# Substitutions in a nanobody against an ABM domain-containing protein

An arginine on a helix marks the binding site on the target, an ABM domain-containing protein from Pseudomonadota. The site continues through a loop onto strands that mix hydrophobic and acidic side chains.

Target sequence: MAAIIIAHFKAQEGKLAEMAEVFKASLGATRGFDGCIGLDVYVEESANMYTLIEEWESVAHYDAYLQWRIDTGIKEATASIIEGGWDNGVTIQRLGAKLDI

Starting nanobody (VHH) sequence: EVQLVESGGGLVQPGGSLRLSCAASGFTFSEYAMSWVRQAPGKGLEWIGRITIRGSTKYNPSLESLVTISRDNSKNTLYLQMNSLRAEDTATYYCARDNRKRIRSSPLDALDVWGQGTTVTVSS

Co-folded model of the target and the binder:
Amino acid sequence: MAAIIIAHFKAQEGKLAEMAEVFKASLGATRGFDGCIGLDVYVEESANMYTLIEEWESVAHYDAYLQWRIDTGIKEATASIIEGGWDNGVTIQRLGAKLDI
Amino acid sequence: EVQLVESGGGLVQPGGSLRLSCAASGFTFSEYAMSWVRQAPGKGLEWIGRITIRGSTKYNPSLESLVTISRDNSKNTLYLQMNSLRAEDTATYYCARDNRKRIRSSPLDALDVWGQGTTVTVSS
Repeated sequence: MAAIIIAHFKAQEGKLAEMAEVFKASLGATRGFDGCIGLDVYVEESANMYTLIEEWESVAHYDAYLQWRIDTGIKEATASIIEGGWDNGVTIQRLGAKLDI
Repeated sequence: EVQLVESGGGLVQPGGSLRLSCAASGFTFSEYAMSWVRQAPGKGLEWIGRITIRGSTKYNPSLESLVTISRDNSKNTLYLQMNSLRAEDTATYYCARDNRKRIRSSPLDALDVWGQGTTVTVSS
């Protein structure tokens, strides 16, 4: 069953454009990672925030991808553009079952 | 400039094998999934399969027993190995860069850069 991931990235003041450049440089690898079905990027300018809506073959595939990013330095590389650093400025929701309602 | 160039096409007898190559330039090849697509004469595009940045593959179920996709990131090259070729495998074969969006109607919608194609003819 496919997993839906919602990831929010709160940018530091004045860093919205720089964060977009990071996404442009990095999301090819995300889209091409094992188990990635696809993703789209949205901006909420009033909140100084990007939201990625992602579909993965499973939560386990997403978690392997996320660990790979952490192991290869994403938290350090984005410390100067994410509000409060990765642990404070990135929110990840792993959506559960799709309800038929 | 982003460029994909296929090679290795030609005439092959039924039952034969052929390996196609796709040379990539102008982008970080190792950071994109890649696909092969073919188009038989007078037919629509047919997605063959995809390989991830880590080497995992998925294939069109109708072709899975006939093809193997591989990549060599050190040479910026994508490969398609085809075995037990039949006349119906006569087609132009394209490599393409995969850049998946969430919402799409087919695997082909993910493909943002295409090569010029190389022609494979299976005939006695």

The structures and binding effects described here are plausible, but all are computed rather than measured. Numbering is sequential along each chain and follows no antibody scheme. Each round alters the template, the best design so far, and is compared with it.

## Round 1: Lys101→Glu

Binder Lys101, in CDR3, sits near the like charge of target Arg31. After Lys101→Glu, the predicted affinity is lower. The variant has no reliable bound structure. An opposite charge is apparently not enough, perhaps because target Asp40 is also nearby.

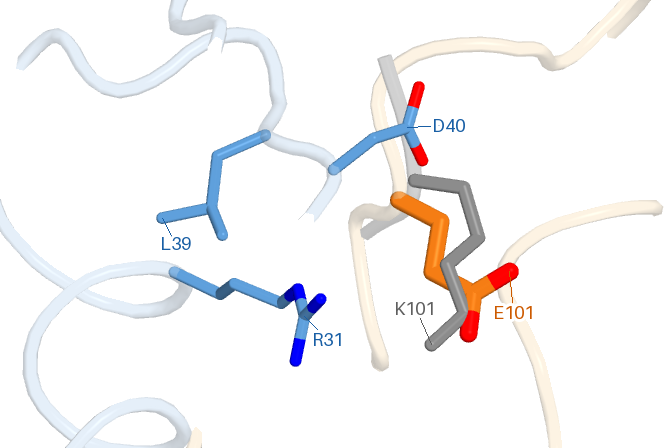
Lys101→Glu, with the old side chain in gray, the new one in orange, and target Arg31, Leu39 and Asp40 in blue. Each close-up shows one of several predicted models, with close polar atoms joined by dashes; some don't hold up in repeat predictions, and the text doesn't count them.

## Round 2: Ile53→Val

Binder Ile53, in CDR2, rests against target Ala29, Gly32 and Phe33 and shares a backbone hydrogen bond with that glycine. The predicted binding outlook for Ile53→Val is negative. The new contacts are uncertain, but the shorter valine may cover this patch less fully.

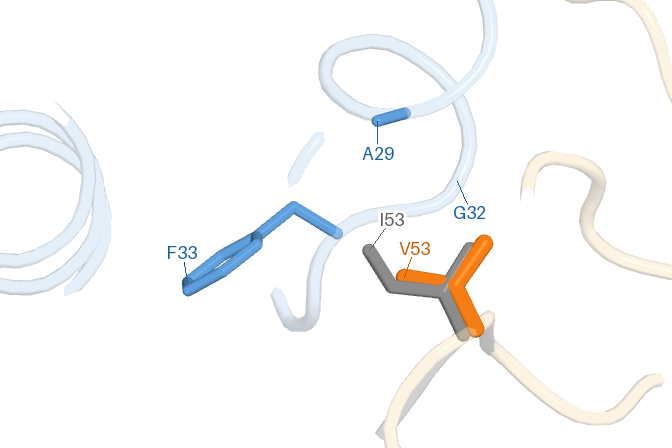
Ile53→Val beside target Ala29, Gly32 and Phe33.

## Round 3: Tyr32→Gln, Ile53→Leu, Arg102→Glu and Arg104→Lys

Binder Tyr32, in CDR1, lies on target Gly28, and binder Ile53 covers the helix end. In CDR3, Arg102 contacts target Leu39, Asp40 and Ile53, while Arg104 engages target Ile37. After these substitutions, the binder is predicted to bind more loosely. No dependable placement emerges. Glutamate may suit the acidic strands poorly, but its effect is not isolated.

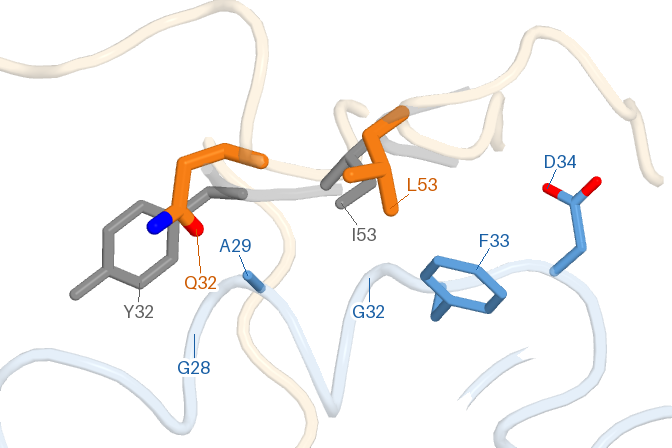
Ile53→Leu and Tyr32→Gln with target Gly28, Ala29, Gly32, Phe33 and Asp34.

## Round 4: Arg50→Lys and Arg102→His

Binder Arg50, in CDR2, grazes target Cys36, and binder Arg102 lies across the strands. Lysine and histidine at these positions give a poorer predicted binder than the template. Both shorten the side chain's reach, but the complex is too uncertain to explain the loss.

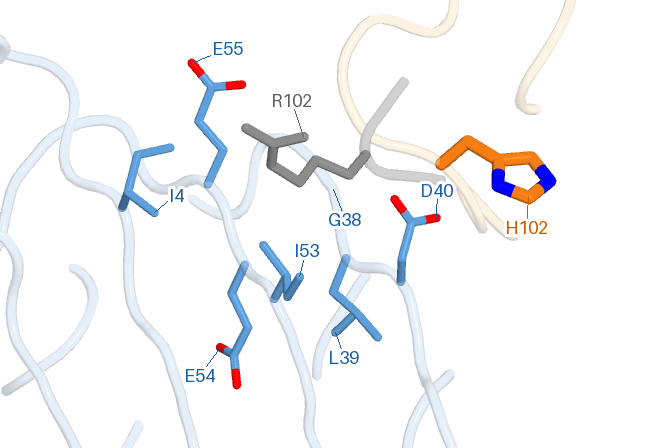
Arg102→His near target Leu39, Asp40, Ile53 and Glu55.

## Round 5: Lys101→Pro

The template still holds Lys101 close to target Arg31. For Lys101→Pro, predicted binding is higher, and the substitution is carried forward.

Proline lightly touches target Arg31 and the strand from Ile37 to Asp40. Binder Arg102 gains packing against target Gly38, while binder Ala33 loses its packing against target Gly32. Proline probably removes the repulsion without adding another charge, and its ring may restrain CDR3 in a suitable shape.

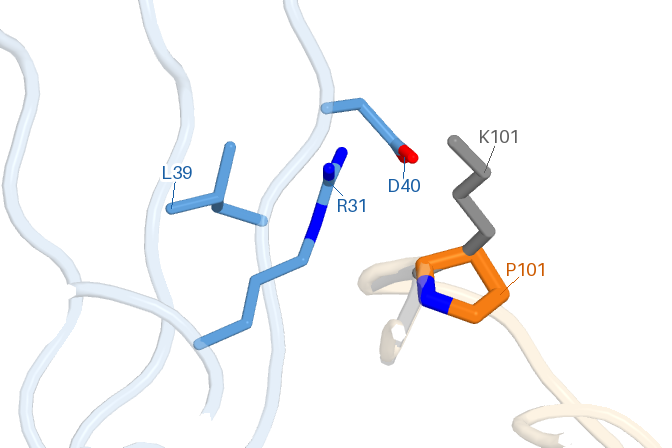
Lys101→Pro with target Arg31, Leu39 and Asp40.

## Round 6: Asn99→Gly

Binder Asn99, in CDR3, lies against target Arg31 and hydrogen-bonds to it. After Asn99→Gly, the predicted affinity is much lower. No trustworthy structure results, but glycine lacks the amide that can accept a hydrogen bond from arginine, and it may also loosen the loop.

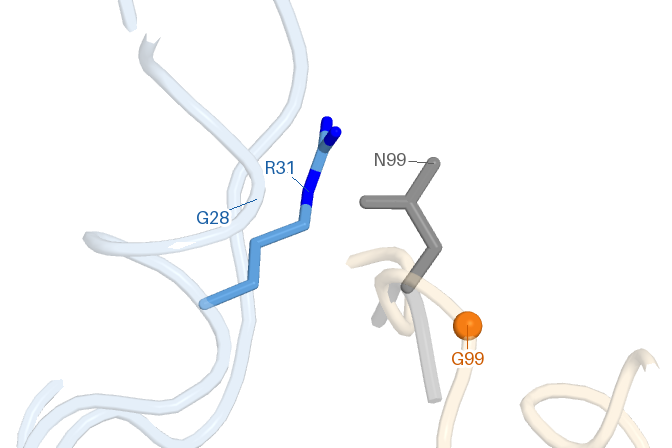
Asn99→Gly beside target Gly28 and Arg31.

## Round 7: Tyr32→Phe, Arg50→Asp, Arg54→Gly and Pro101→Leu

Binder Tyr32 and CDR2 Arg54 rest on target Gly28 and Phe33, respectively, while binder Arg50 and Pro101 make only glancing contacts. The predicted binding outlook for this set is strongly negative. The new geometry is unresolved. Lost packing at position 54 and a less restrained CDR3 could both contribute.

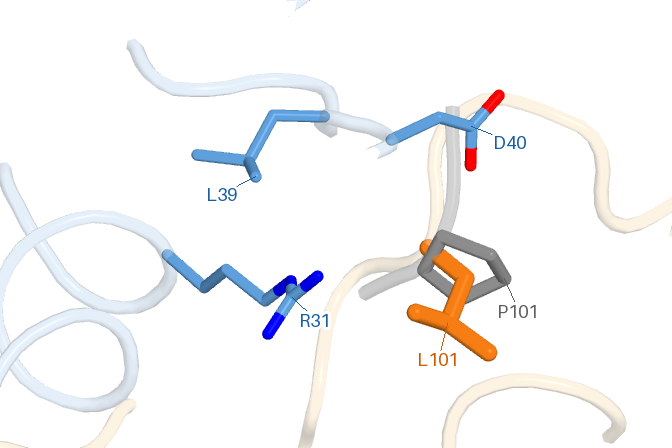
Pro101→Leu with target Arg31, Leu39 and Asp40.

## Round 8: Ile53→Phe

Binder Ile53 still covers target Ala29, Gly32 and Phe33. After Ile53→Phe, the binder is expected to bind far more loosely. The ring cannot be placed with confidence and may be too bulky to let the backbones meet. Since valine also loses, the patch seems to select for size and shape as well as hydrophobicity.

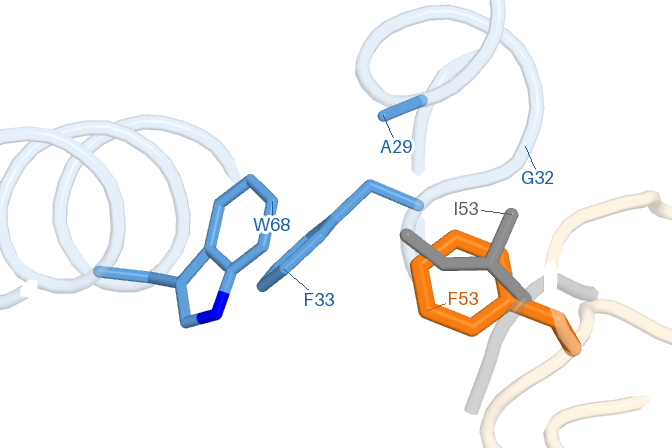
Ile53→Phe near target Ala29, Gly32, Phe33 and Trp68.

## Round 9: Ser56→Thr, Pro101→Glu, Ser105→Gly and Ser106→Glu

Binder Ser56, in CDR2, brushes target Asp34, and binder Pro101 skims target Arg31 and the adjoining strand. CDR3 Ser105 and Ser106 have no steady partners. These substitutions give a far poorer predicted binder than the template. Its contacts are unknown, although round 1 makes glutamate at position 101 a reasonable suspect.

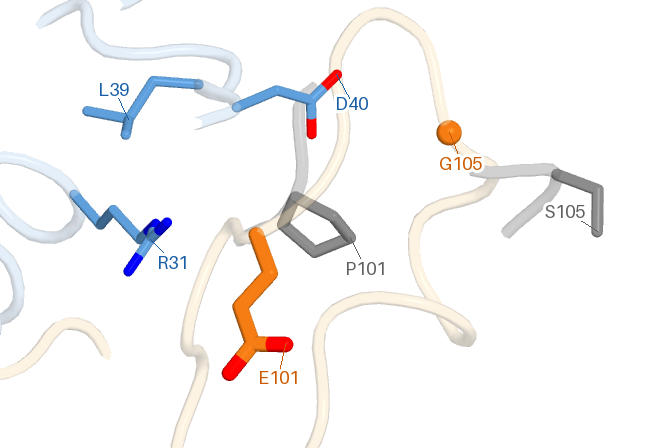
Pro101→Glu and Ser105→Gly with target Arg31, Leu39 and Asp40.

## Round 10: Ala33→Val and Arg100→Glu

Binder Ala33, in CDR1, just reaches target Gly32. CDR3 Arg100 lies on target Ile37 and hydrogen-bonds with target Arg31 and the backbones of Cys36 and Leu39. For this pair, predicted binding is much lower. No clear complex emerges. Glutamate cannot donate side-chain hydrogen bonds as arginine does, and valine may crowd the helix, so either could be responsible.

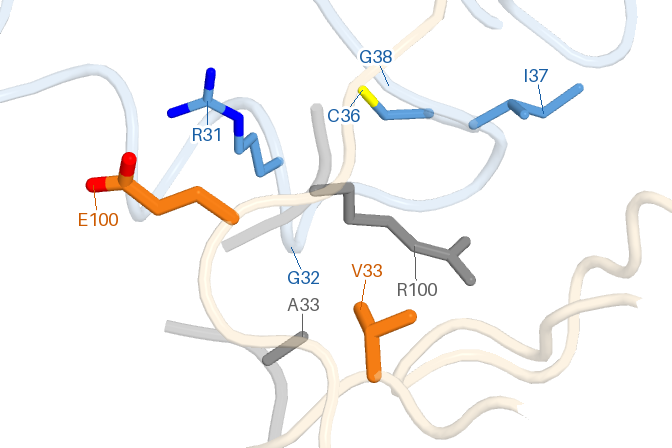
Arg100→Glu and Ala33→Val near target Arg31, Gly32, Cys36 and Ile37.

## Round 11: Ile53→Val and Arg100→Ala

Binder Ile53 covers the helix end, and binder Arg100 covers target Ile37. After both are shortened, the predicted affinity is much lower. The bound arrangement is uncertain. Valine alone is unfavorable in round 2, and losing the long arginine side chain may add to the cost.

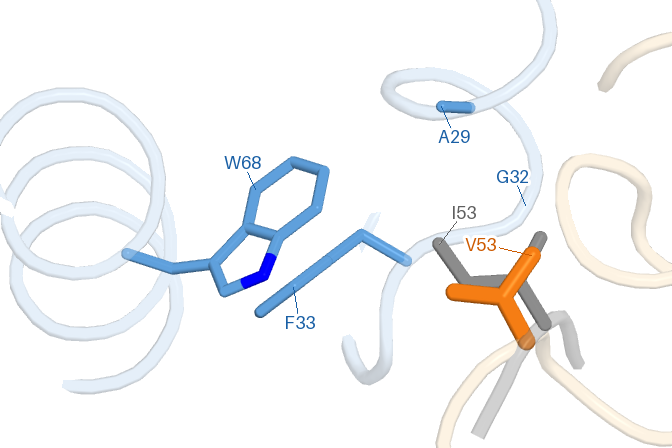
Ile53→Val with target Ala29, Gly32, Phe33 and Trp68.

## Round 12: Tyr32→Asn, Arg54→Met, Ser56→Thr and Arg102→Phe

Binder Tyr32, Arg54 and Ser56 meet target Gly28, Phe33 and, faintly, Asp34, respectively. Binder Arg102 contacts target Gly38, Leu39, Asp40, Ile53 and Glu55. The predicted binding outlook is positive, and all four substitutions enter the template.

Phe102 nestles against target Ile4, Leu39, Asp40, Ile53, Glu54 and Glu55, and its backbone hydrogen-bonds to target Leu39 and Asp40. Met54 spans target Phe33 and Asp34, Thr56 hydrogen-bonds to that aspartate, and Asn32 scarcely reaches target Gly28. The backbone of binder Ile103 gains a bond to target Asp40, while binder Arg104 trades its bond to target Ile37 for a salt bridge with Glu55. A phenyl ring probably suits the strands' nonpolar surface better than a charge does, although this round cannot assign credit.

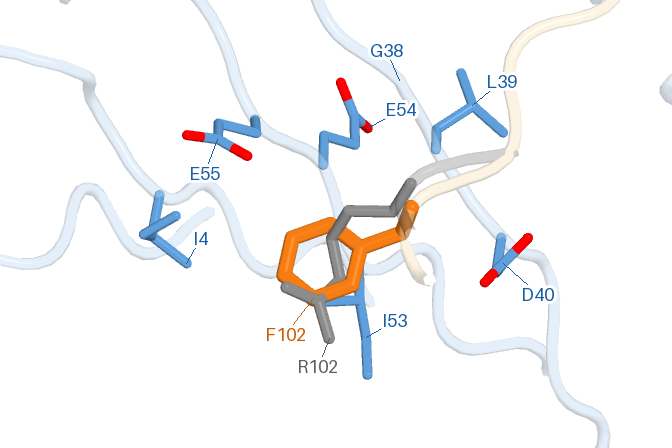
Arg102→Phe among target Ile4, Leu39, Asp40, Ile53, Glu54 and Glu55.

## Round 13: Asn32→Tyr, Met54→Gly, Pro101→Lys and Phe102→Arg

Binder Asn32 and Pro101 touch the target lightly, whereas Met54 covers its loop and Phe102 its strands. After these substitutions, the binder is predicted to bind far more loosely. It has no reliable placement. Restoring lysine near target Arg31 and removing the ring and the methionine may all contribute.

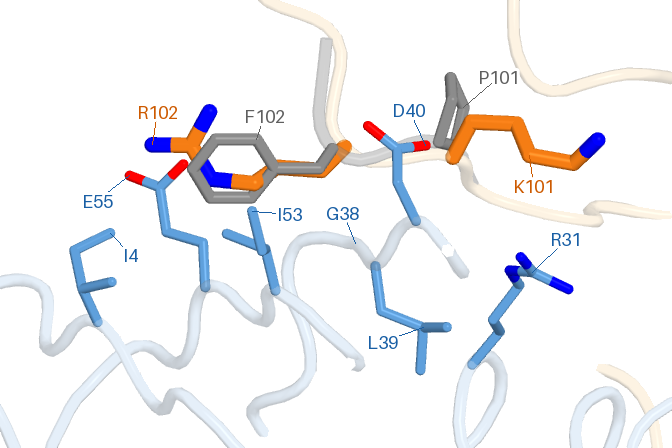
Phe102→Arg and Pro101→Lys with target Ile4, Arg31, Leu39, Asp40 and Ile53.

## Round 14: Met54→Phe and Pro101→Tyr

Binder Met54 lies over target Phe33 and Asp34, and binder Pro101 skirts target Ile37 through Asp40. Aromatic residues at both positions give a far poorer predicted binder than the template. Without a dependable structure, crowding cannot be distinguished from the loss of proline's restraint.

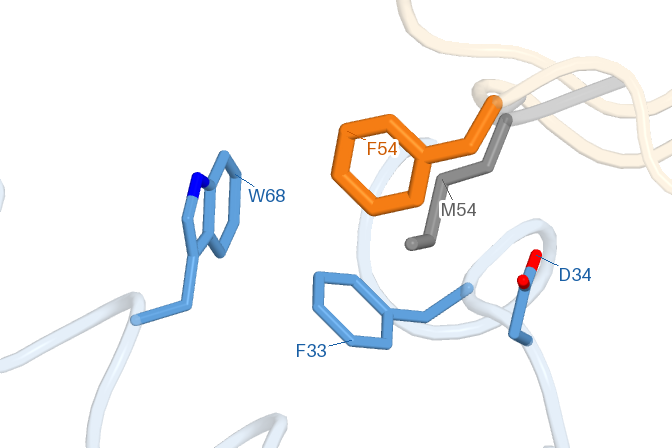
Met54→Phe beside target Phe33, Asp34 and Trp68.

## Round 15: Arg100→Ile

Binder Arg100 rests on target Ile37, and its backbone bonds to target Arg31 and Leu39. For Arg100→Ile, predicted binding is much lower. The new contacts are undetermined. Glutamate and alanine also occur in losing variants, which suggests that arginine's reach and polar tip matter here.

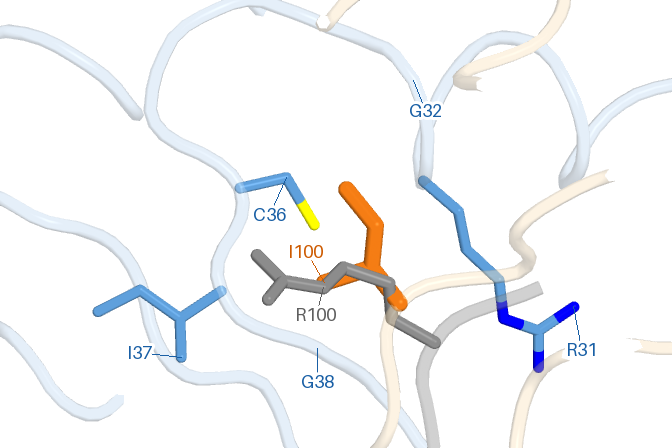
Arg100→Ile near target Arg31, Cys36, Ile37 and Gly38.

## Round 16: Phe102→Arg

Binder Phe102 covers the strand surface around target Ile4, Leu39 and Ile53. After Phe102→Arg, the predicted affinity is much lower.

Arginine only grazes target Gly38, Leu39 and Asp40, and binder Ile103 now meets target Ile53. Binder Asn99 loses its hold on target Arg31, and binder Arg100 its backbone bond to target Leu39. This reversal isolates the value of Phe102 in the template and suggests that its packing also positions the neighboring CDR3 residues.

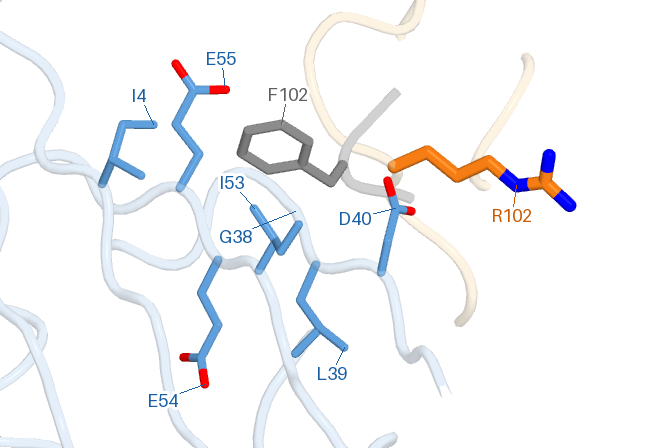
Phe102→Arg with target Ile4, Gly38, Leu39, Asp40 and Ile53.

## Round 17: Thr52→Leu and Phe102→Trp

Binder Thr52, in CDR2, touches and hydrogen-bonds to target Asp34, while binder Phe102 sits on the strands. The predicted binding outlook for the pair is strongly negative. No clear binding mode remains. Leucine lacks the hydroxyl and tryptophan may be too large, but the effects cannot be separated.

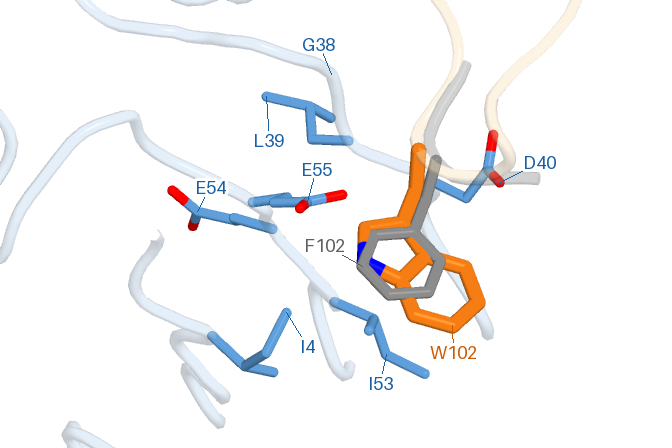
Phe102→Trp near target Ile4, Leu39, Ile53 and Glu55.

## Round 18: Thr57→Ala and Ile103→His

Binder Thr57, in CDR2, has no stable target contact, and CDR3 Ile103 bonds through its backbone to target Asp40. After these substitutions, the binder is predicted to bind more tightly, and both are retained.

Neither new residue contacts the target steadily. Binder Lys58 gains a salt bridge with target Glu57, and binder Arg104 exchanges its bridge with target Glu55 for a hydrogen bond to the backbone of target Ile37. The benefit may be indirect, as the local contacts do not explain it.

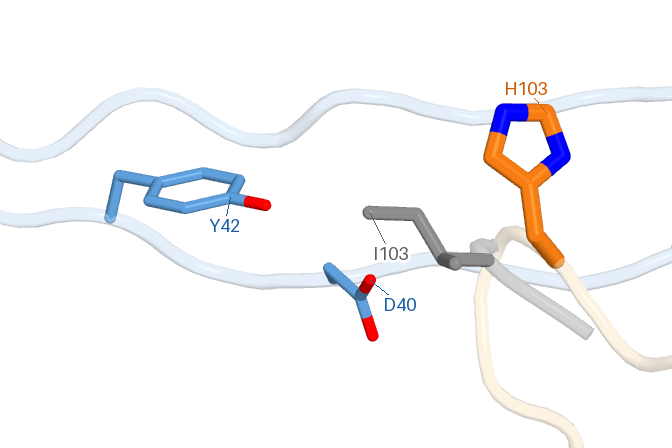
Ile103→His beside target Asp40 and Tyr42.

## The resulting design

The best design is that of round 18, and it is predicted to bind far better than the start, with a confidently modelled interface. It carries Tyr32→Asn, Arg54→Met, Ser56→Thr, Thr57→Ala, Lys101→Pro, Arg102→Phe and Ile103→His.

Final sequence: EVQLVESGGGLVQPGGSLRLSCAASGFTFSENAMSWVRQAPGKGLEWIGRITIMGTAKYNPSLESLVTISRDNSKNTLYLQMNSLRAEDTATYYCARDNRPFHRSSPLDALDVWGQGTTVTVSS

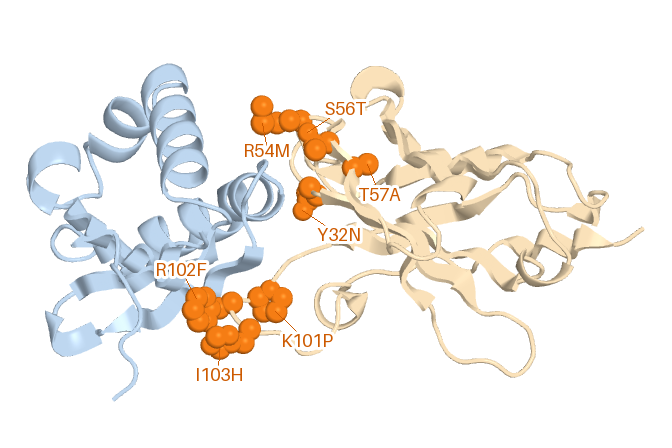
The final complex, with the target in pale blue, the binder in pale orange and the side chains that differ from the start as orange spheres.

## What the target wants from a binder

The predictions favor a CDR3 that pairs its backbone with target Leu39 and lays a phenylalanine, at position 102, against target Ile4, Leu39 and Ile53. Single substitutions also support the preceding binder residues: Asn99 as a hydrogen-bond partner for target Arg31, Arg100 stretched over target Ile37, and a neutral, rigid Pro101.

In CDR2, they favor isoleucine at position 53, fitted against target Ala29, Gly32 and Phe33. The best design also offers target Asp34 hydroxyls from binder Thr52 and Thr56, with binder Met54 packed alongside, although these positions are tested only in combination.

The predictions argue against lysine or glutamate at binder position 101, arginine at 102, glycine at 99, a shorter side chain at 100, and either a smaller or a bulkier one at 53.